# Fitting an antibody to a thioesterase surface

This site on a thioesterase from an unclassified Rhizobium mixes exposed strands, a short loop and helical stretches. Hydrophobic side chains lie among lysines and polar backbone groups, so a binder must cover the former without stripping water from the latter and leaving them unpartnered.

Target: MGHMNVQYYVAAFDQAMWHLVHALGYRTEWQKERGEGWADVQHNVSFSKELAVGSLFYVESAVSNIGGKSLTSFHRLYNINGELSASNEIKSVYFDLVERKGLVLPDEIRLNAEKHLEHKKLPGN

Starting antibody Fv: VH: EVQLQQSGPELEKPGASVKISCKASGYSSDLAFFNWVKQSNGKSLEWIGNIFPDDDFDSYNQKFKGRATLTVDKSSSTAYMQLKSLTSEDSAVYYCARDYEGEDDLAYWGQGTTLTVSS VL: DIQMTQSPASLSASVGETVTITCRASKNILYFLAWYQQKQGKSPQLLVYNANSLAEGVPSRFSGSGSGTQFSLKINSLQPEDFGSYYCQHVVQPPYTFGGGTKLEIK

Here is the predicted structure of the unmutated complex.
Amino acid sequence: MGHMNVQYYVAAFDQAMWHLVHALGYRTEWQKERGEGWADVQHNVSFSKELAVGSLFYVESAVSNIGGKSLTSFHRLYNINGELSASNEIKSVYFDLVERKGLVLPDEIRLNAEKHLEHKKLPGN
Amino acid sequence: EVQLQQSGPELEKPGASVKISCKASGYSSDLAFFNWVKQSNGKSLEWIGNIFPDDDFDSYNQKFKGRATLTVDKSSSTAYMQLKSLTSEDSAVYYCARDYEGEDDLAYWGQGTTLTVSS
Amino acid sequence: DIQMTQSPASLSASVGETVTITCRASKNILYFLAWYQQKQGKSPQLLVYNANSLAEGVPSRFSGSGSGTQFSLKINSLQPEDFGSYYCQHVVQPPYTFGGGTKLEIK
Repeated sequence: MGHMNVQYYVAAFDQAMWHLVHALGYRTEWQKERGEGWADVQHNVSFSKELAVGSLFYVESAVSNIGGKSLTSFHRLYNINGELSASNEIKSVYFDLVERKGLVLPDEIRLNAEKHLEHKKLPGN
Repeated sequence: EVQLQQSGPELEKPGASVKISCKASGYSSDLAFFNWVKQSNGKSLEWIGNIFPDDDFDSYNQKFKGRATLTVDKSSSTAYMQLKSLTSEDSAVYYCARDYEGEDDLAYWGQGTTLTVSS
Repeated sequence: DIQMTQSPASLSASVGETVTITCRASKNILYFLAWYQQKQGKSPQLLVYNANSLAEGVPSRFSGSGSGTQFSLKINSLQPEDFGSYYCQHVVQPPYTFGGGTKLEIK
């Protein structure tokens, strides 16, 4: 198999999402201390170009929409030549891990998301 | 356990509109979409679209865009699908379905609503 | 749109046999594939999600496999209650299209 395994694409986007929410002010400690977390409720994945196994890549992430309890984020995975390999639009809900229901975005996260809100823009597209 | 109860059978004429309801009861998650699926001739399944109760997360199959409108009344946990400009090809069983907490799979299904469109 | 090609369209088998149903996606759908069972006159029911995870209450004689574009549902040691129709569906991006279905009949 000369291309990146399906599970590695999923892992890359998952990690990118965690990096994004932490950049917005979310702390992993809140899972244990407050019972608050994120649930991805929808993925919209597109593939453009396959990566070879062991290739270097990077992911660029942005917030594309902000709801009352939710974020929509857009993640683009590139090879080292700057060519788009895959993209994923993720719809995520902030939620109570104990009661398992949606929570209004904390004010700090909303404010930071507003600062990072960008229109979709793909290199070379 | 989530239960989905749909409105009863509908008989309509070509050119009319219909609105089918789907009431969710039991444990209902804020993390779930209402989905609508058409089944023709007891065989073919077609995804019509989905809607998220709280935010503007809705999507439509292009085939139904402009004719189907999905709405949710969150206070009653009831989803609605309106289908306009009916033709005989709209005669089918229509299902509502819900996913389970962040999964896009259709874990819970209503009993179906039979729509008959005839002159 | 991503097309889902399901085969066979119909299948006859005896109780106790093992059968495999396949589903091919026209584009990479990773592992975002579900399988449903529909018995005559009933609503569809979820059997498998994420390609290989069994839904609650589904017997272990059912198993799903595959990723990318090729997927299979295997039913070991068929039981009388397993006869009916089976559908795959991708859920990677809207529209979430279904396969054409497989009718599993008693031989």

HC and LC mark the antibody's heavy and light chains, each numbered sequentially. All structures and binding outcomes here come from computation, and none is measured.

## The sheet and its flanks

Relative to the starting design, a mutant with HC Asp55 to Leu, HC Ser59 to Gln and LC Leu30 to Tyr is predicted to bind far worse. In the original, HC Asp55 hydrogen-bonds to target Gly68 and Ser70, which a leucine side chain cannot do. LC Leu30 rests on target Val6 and Phe47, while HC Ser59 only grazes the surface. The mutant has no reliable pose, so the cause stays uncertain.

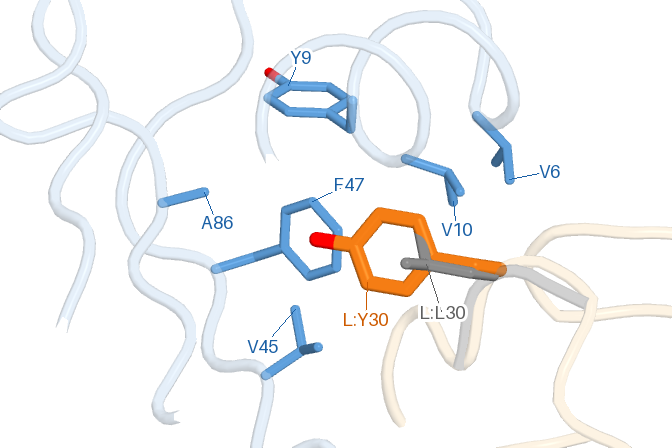
LC Leu30 to Tyr, overlaid on the earlier pose near target Val6 and Phe47, with the old side chain gray, the new orange and target residues blue. These views use one predicted model apiece and draw its polar contacts as dashes; the discussion ignores those that don't recur across predictions.

With HC Phe33 to Tyr, HC Phe57 to Leu and HC Glu101 to Ser, the modelled complex is far looser than the starting one. Both original phenylalanines contact target Val41, and HC Glu101 pairs with target Arg100. Serine removes that charge and the packing residues change shape, but again no trustworthy pose emerges. The starting design stays.

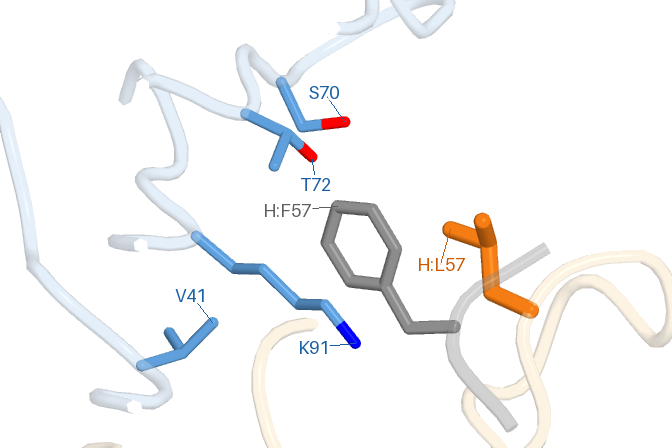
HC Phe57 to Leu, overlaid on the earlier pose near target Val41, Ser70 and Lys91.

When you put HC Phe57 to Glu, HC Asp104 to Ala and LC Tyr96 to Gln into the binder, predicted affinity rises sharply. HC Phe57 lies against target Val41, Ser70 and Lys91; glutamate forms a salt bridge with that lysine, despite the like charge of nearby target Glu89. HC residue 104 remains marginal, and LC residue 96 loses its hydrogen bond to target Gln42. Charge pairing is a plausible, though not isolated, cause. All three mutations carry forward.

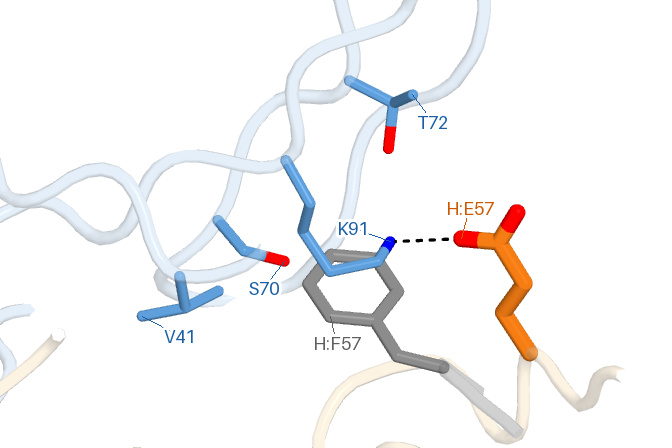
HC Phe57 to Glu beside target Val41, Ser70, Thr72 and Lys91.

## The heavy chain around target Lys69

If HC Asp30 to Glu and HC Gly102 to Arg are introduced, the computed verdict is severe impairment against the best design so far. Either acid at HC position 30 pairs with target Lys69. HC Gly102 skims target residues 39 to 41, and arginine merely brushes Asp40. These contacts do not explain the loss, and the mutant is dropped.

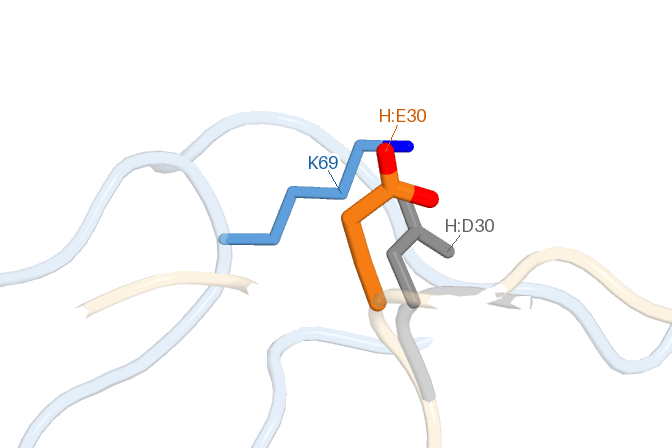
HC Asp30 to Glu beside target Lys69.

Relative to the best design so far, a mutant with HC Asn50 to Asp and HC Asp55 to Gly is expected to bind far worse. Before mutation, HC Asn50 hydrogen-bonds to target Gln42, while HC Asp55 bonds to target Asn65 and pairs with Lys91. Glycine has no side chain for either job, which may contribute, although no dependable pose is available.

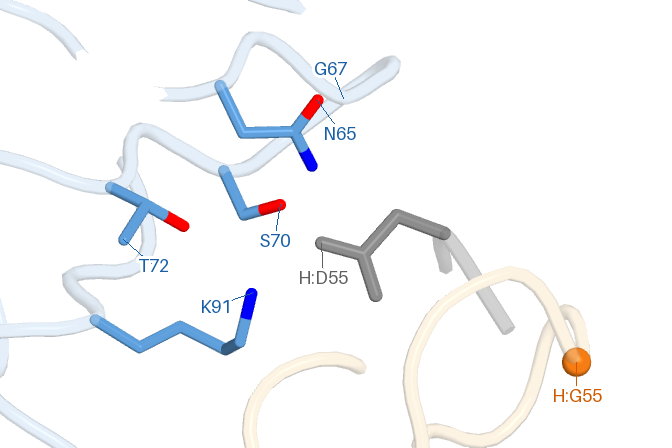
HC Asp55 to Gly, overlaid on the earlier pose near target Asn65 and Lys91.

The complex bearing HC Leu31 to Thr and HC Asp54 to Asn is predicted to be looser than with the best design so far. HC residue 31 trades target Lys101 and Gly102 for Lys69 and Val93. HC Asp54 nestles against target residues 67 to 69, hydrogen-bonding to the backbone of Gly68, Lys69 and Ser70 and to the serine side chain. Asparagine loses the packing and the Ser70 backbone bond. A carboxylate, with both oxygens accepting bonds, may suit this loop better.

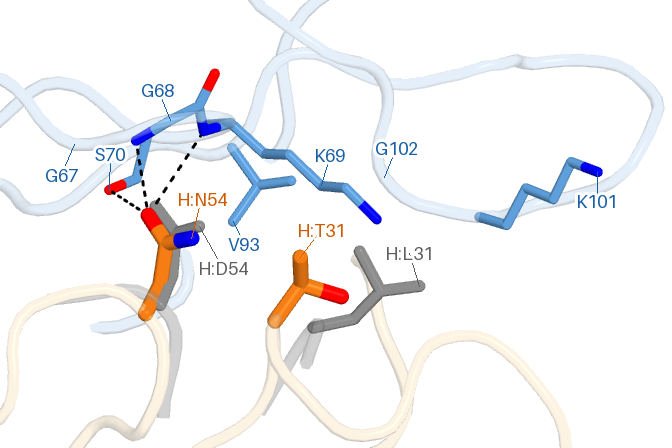
HC Asp54 to Asn and HC Leu31 to Thr near the target's Gly67–Ser70 loop, Val93 and Lys101.

## The exposed strand and the hydrophobic patch

When you put LC Ile29 to Val, LC Val91 to Leu and LC Pro94 to Leu into the binder, expected affinity rises. LC residue 29 has no steady target contact, and LC residue 91 only grazes target His43, before and after. LC Pro94 rests on target Asn44; leucine also reaches Gln42 and adds a backbone hydrogen bond to Asn44. Unlike proline, it has a backbone NH to offer, which may help. This becomes the best design so far.

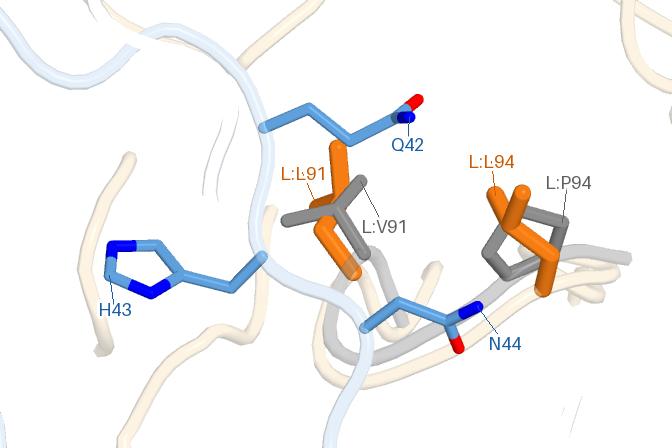
LC Pro94 to Leu and LC Val91 to Leu along target Gln42, His43 and Asn44.

If HC Leu31 to Glu, HC Asp54 to Ala and HC Asp55 to Gly are introduced, the predicted result is impairment. HC residue 31 gives up target Phe95 and Lys101 and gains a salt bridge with Lys69. HC positions 54 and 55 lose all steady target contact. One new ion pair apparently cannot replace the aspartates' network, and the mutant is set aside.

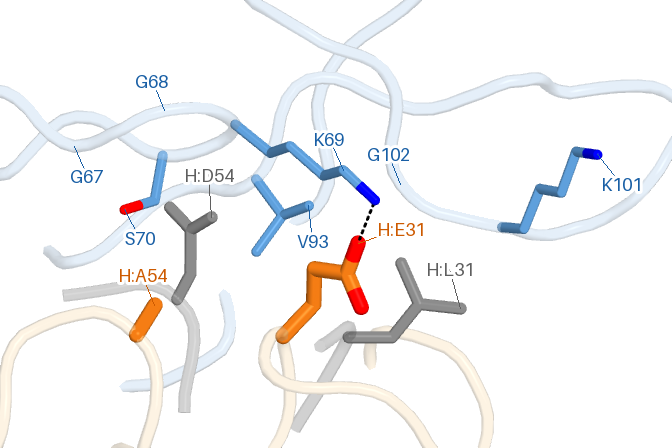
HC Leu31 to Glu and HC Asp54 to Ala near target Gly68, Lys69, Ser70 and Val93.

Relative to the best design so far, a mutant with HC Asp30 to Tyr, HC Gly102 to Ile and LC Leu94 to Tyr is predicted to bind worse. HC Ile102 gains packing on target Ala39 and Phe95, and LC Tyr94 keeps leucine's contacts. However, HC Tyr30 forfeits the salt bridge to target Lys69, and the hydrogen bond from HC Asn50 to target Gln42 disappears. Bulk at HC position 102 may disturb neighboring contacts, as the arginine mutant also fares poorly.

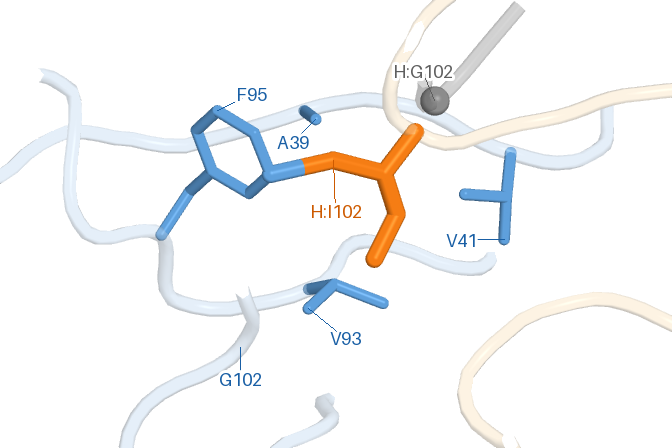
HC Gly102 to Ile near target Ala39, Val41 and Phe95.

With HC Leu31 to Val and HC Leu106 to Met, the modelled complex is tighter than with the best design so far. HC Leu31 spans target Val93, Phe95, Lys101 and Gly102, whereas valine settles on Val93 and Lys69. HC residue 106 has no steady target contact in either form. A compact hydrophobe may fit better here, but threonine reaches the same partners in a poorer mutant, so contacts alone do not explain the gain. Both mutations are kept.

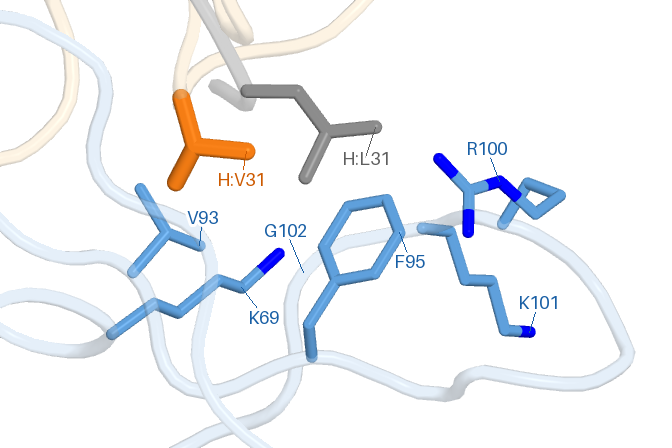
HC Leu31 to Val among target Lys69, Val93, Phe95 and Lys101.

## The light chain at the N-terminal helix

When you put HC Tyr27 to Ile, LC Leu30 to Asp and LC Phe32 to Trp into the binder, predicted affinity roughly holds. HC residue 27 loses only glancing contacts. LC residue 30 leaves hydrophobic target Val6, Val10 and Phe47 for Gln7. The larger ring of LC Trp32 keeps target His43 and adds Val10, perhaps compensating. The best design so far is unchanged.

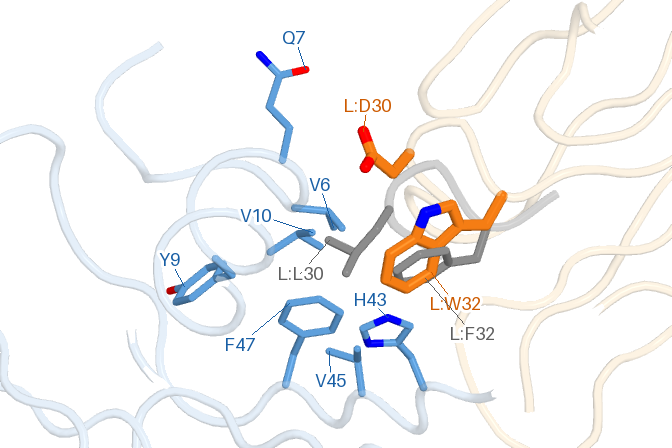
LC Leu30 to Asp and LC Phe32 to Trp near target Val6, Gln7, Val10 and His43.

If LC Asn28 to Ile, LC Leu30 to Asp and LC Leu94 to Arg are introduced, the computed verdict is essentially no change. LC residue 28 shifts from target Phe47 to Val6, and LC Asp30 retains only Val6. LC Arg94 loses target Gln42 but keeps the Asn44 backbone bond and pairs with Glu89. Gains and losses may cancel, and the mutations are not kept.

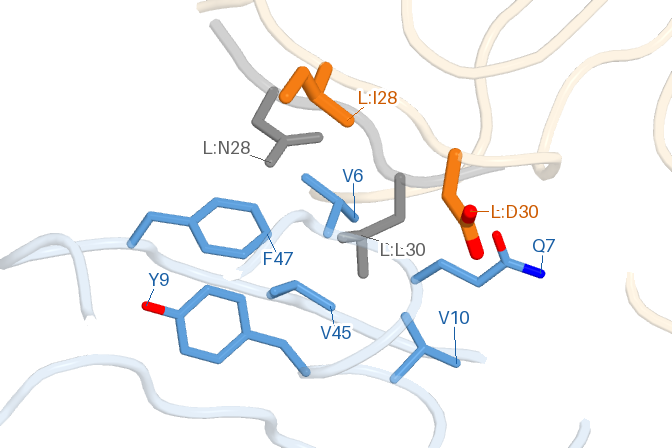
LC Leu30 to Asp and LC Asn28 to Ile near target Val6, Val10 and Phe47.

## The heavy chain across the sheet and loop

Relative to the best design so far, a mutant with HC Val31 to Leu, HC Glu57 to Phe and LC Val92 to Thr is expected to bind worse. LC Thr92 preserves the packing and backbone bond with target Val45. HC Leu31 leaves target Lys69 and lies on Ala39, Val93 and Phe95, while HC Phe57 swaps the Lys91 salt bridge for packing on Ser70 and Lys91. Both HC mutations restore starting residues, which supports the earlier replacements without separating their effects.

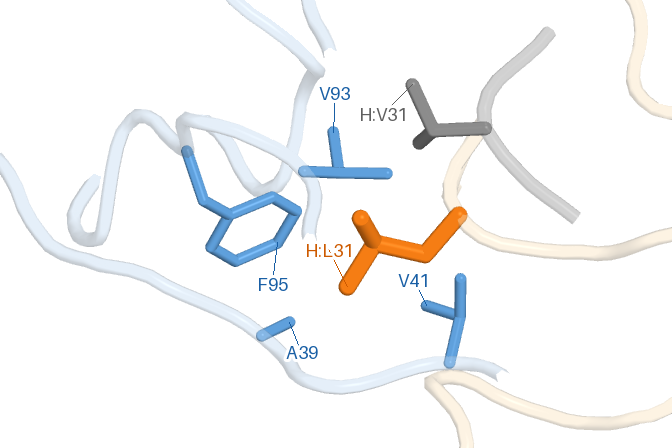
HC Val31 to Leu near target Ala39, Val93 and Phe95, with the previous binder overlaid on the new pose.

The complex bearing HC Tyr27 to Gly, HC Asp54 to Thr and LC Leu91 to Pro is predicted to be far looser than with the best design so far. HC Thr54 still touches target Lys69 but loses all of aspartate's hydrogen bonds to the loop, a plausible cause. The other positions shed only faint contacts, although glycine and proline could also reshape their loops.

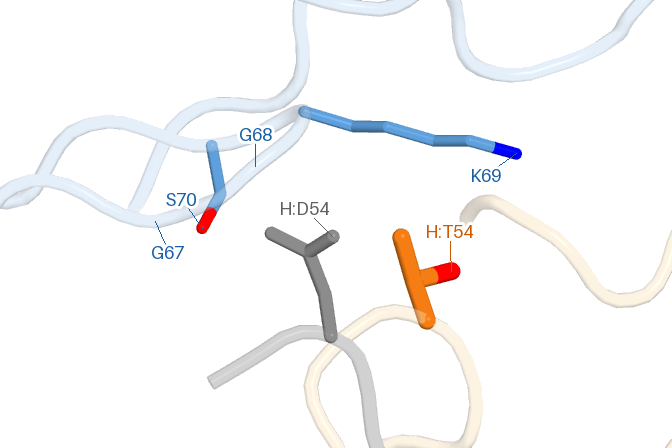
HC Asp54 to Thr beside target Gly67, Gly68, Lys69 and Ser70.

## What this surface asks of a binder

The best design overall is the one completed by HC Val31 and HC Met106, and it is predicted to bind far better than the start. It also carries HC Glu57 and Ala104, and LC Val29, Leu91, Leu94 and Gln96.

Final design: VH: EVQLQQSGPELEKPGASVKISCKASGYSSDVAFFNWVKQSNGKSLEWIGNIFPDDDEDSYNQKFKGRATLTVDKSSSTAYMQLKSLTSEDSAVYYCARDYEGEADMAYWGQGTTLTVSS VL: DIQMTQSPASLSASVGETVTITCRASKNVLYFLAWYQQKQGKSPQLLVYNANSLAEGVPSRFSGSGSGTQFSLKINSLQPEDFGSYYCQHLVQLPQTFGGGTKLEIK

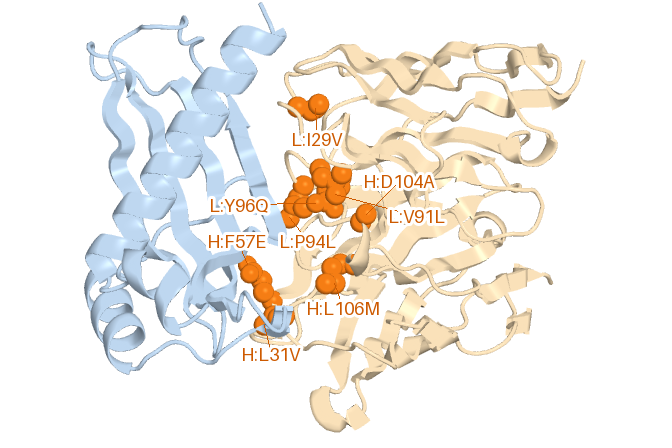
The final complex, with the target pale blue, the binder pale orange and side chains that differ from the start as orange spheres.

The predictions favor an acidic HC face: Asp54 for the target's Gly68–Ser70 backbone, Asp55 and Glu57 for target Lys91, and Asp30 for target Lys69. Alongside, they favor a compact hydrophobe at HC 31 against target Val93, and retain HC Phe33 and Phe52 over target Val41.

On the LC, they favor backbone hydrogen bonds from positions 92 and 94 to target Val45 and Asn44, with leucine at 94. LC Leu30 and Tyr31 cover the target's helix, though aspartate at 30 is tolerated alongside other changes.

The predictions argue against replacing HC Asp54 or Asp55, or enlarging HC Gly102. Because every mutant combines several mutations, these preferences remain inferences.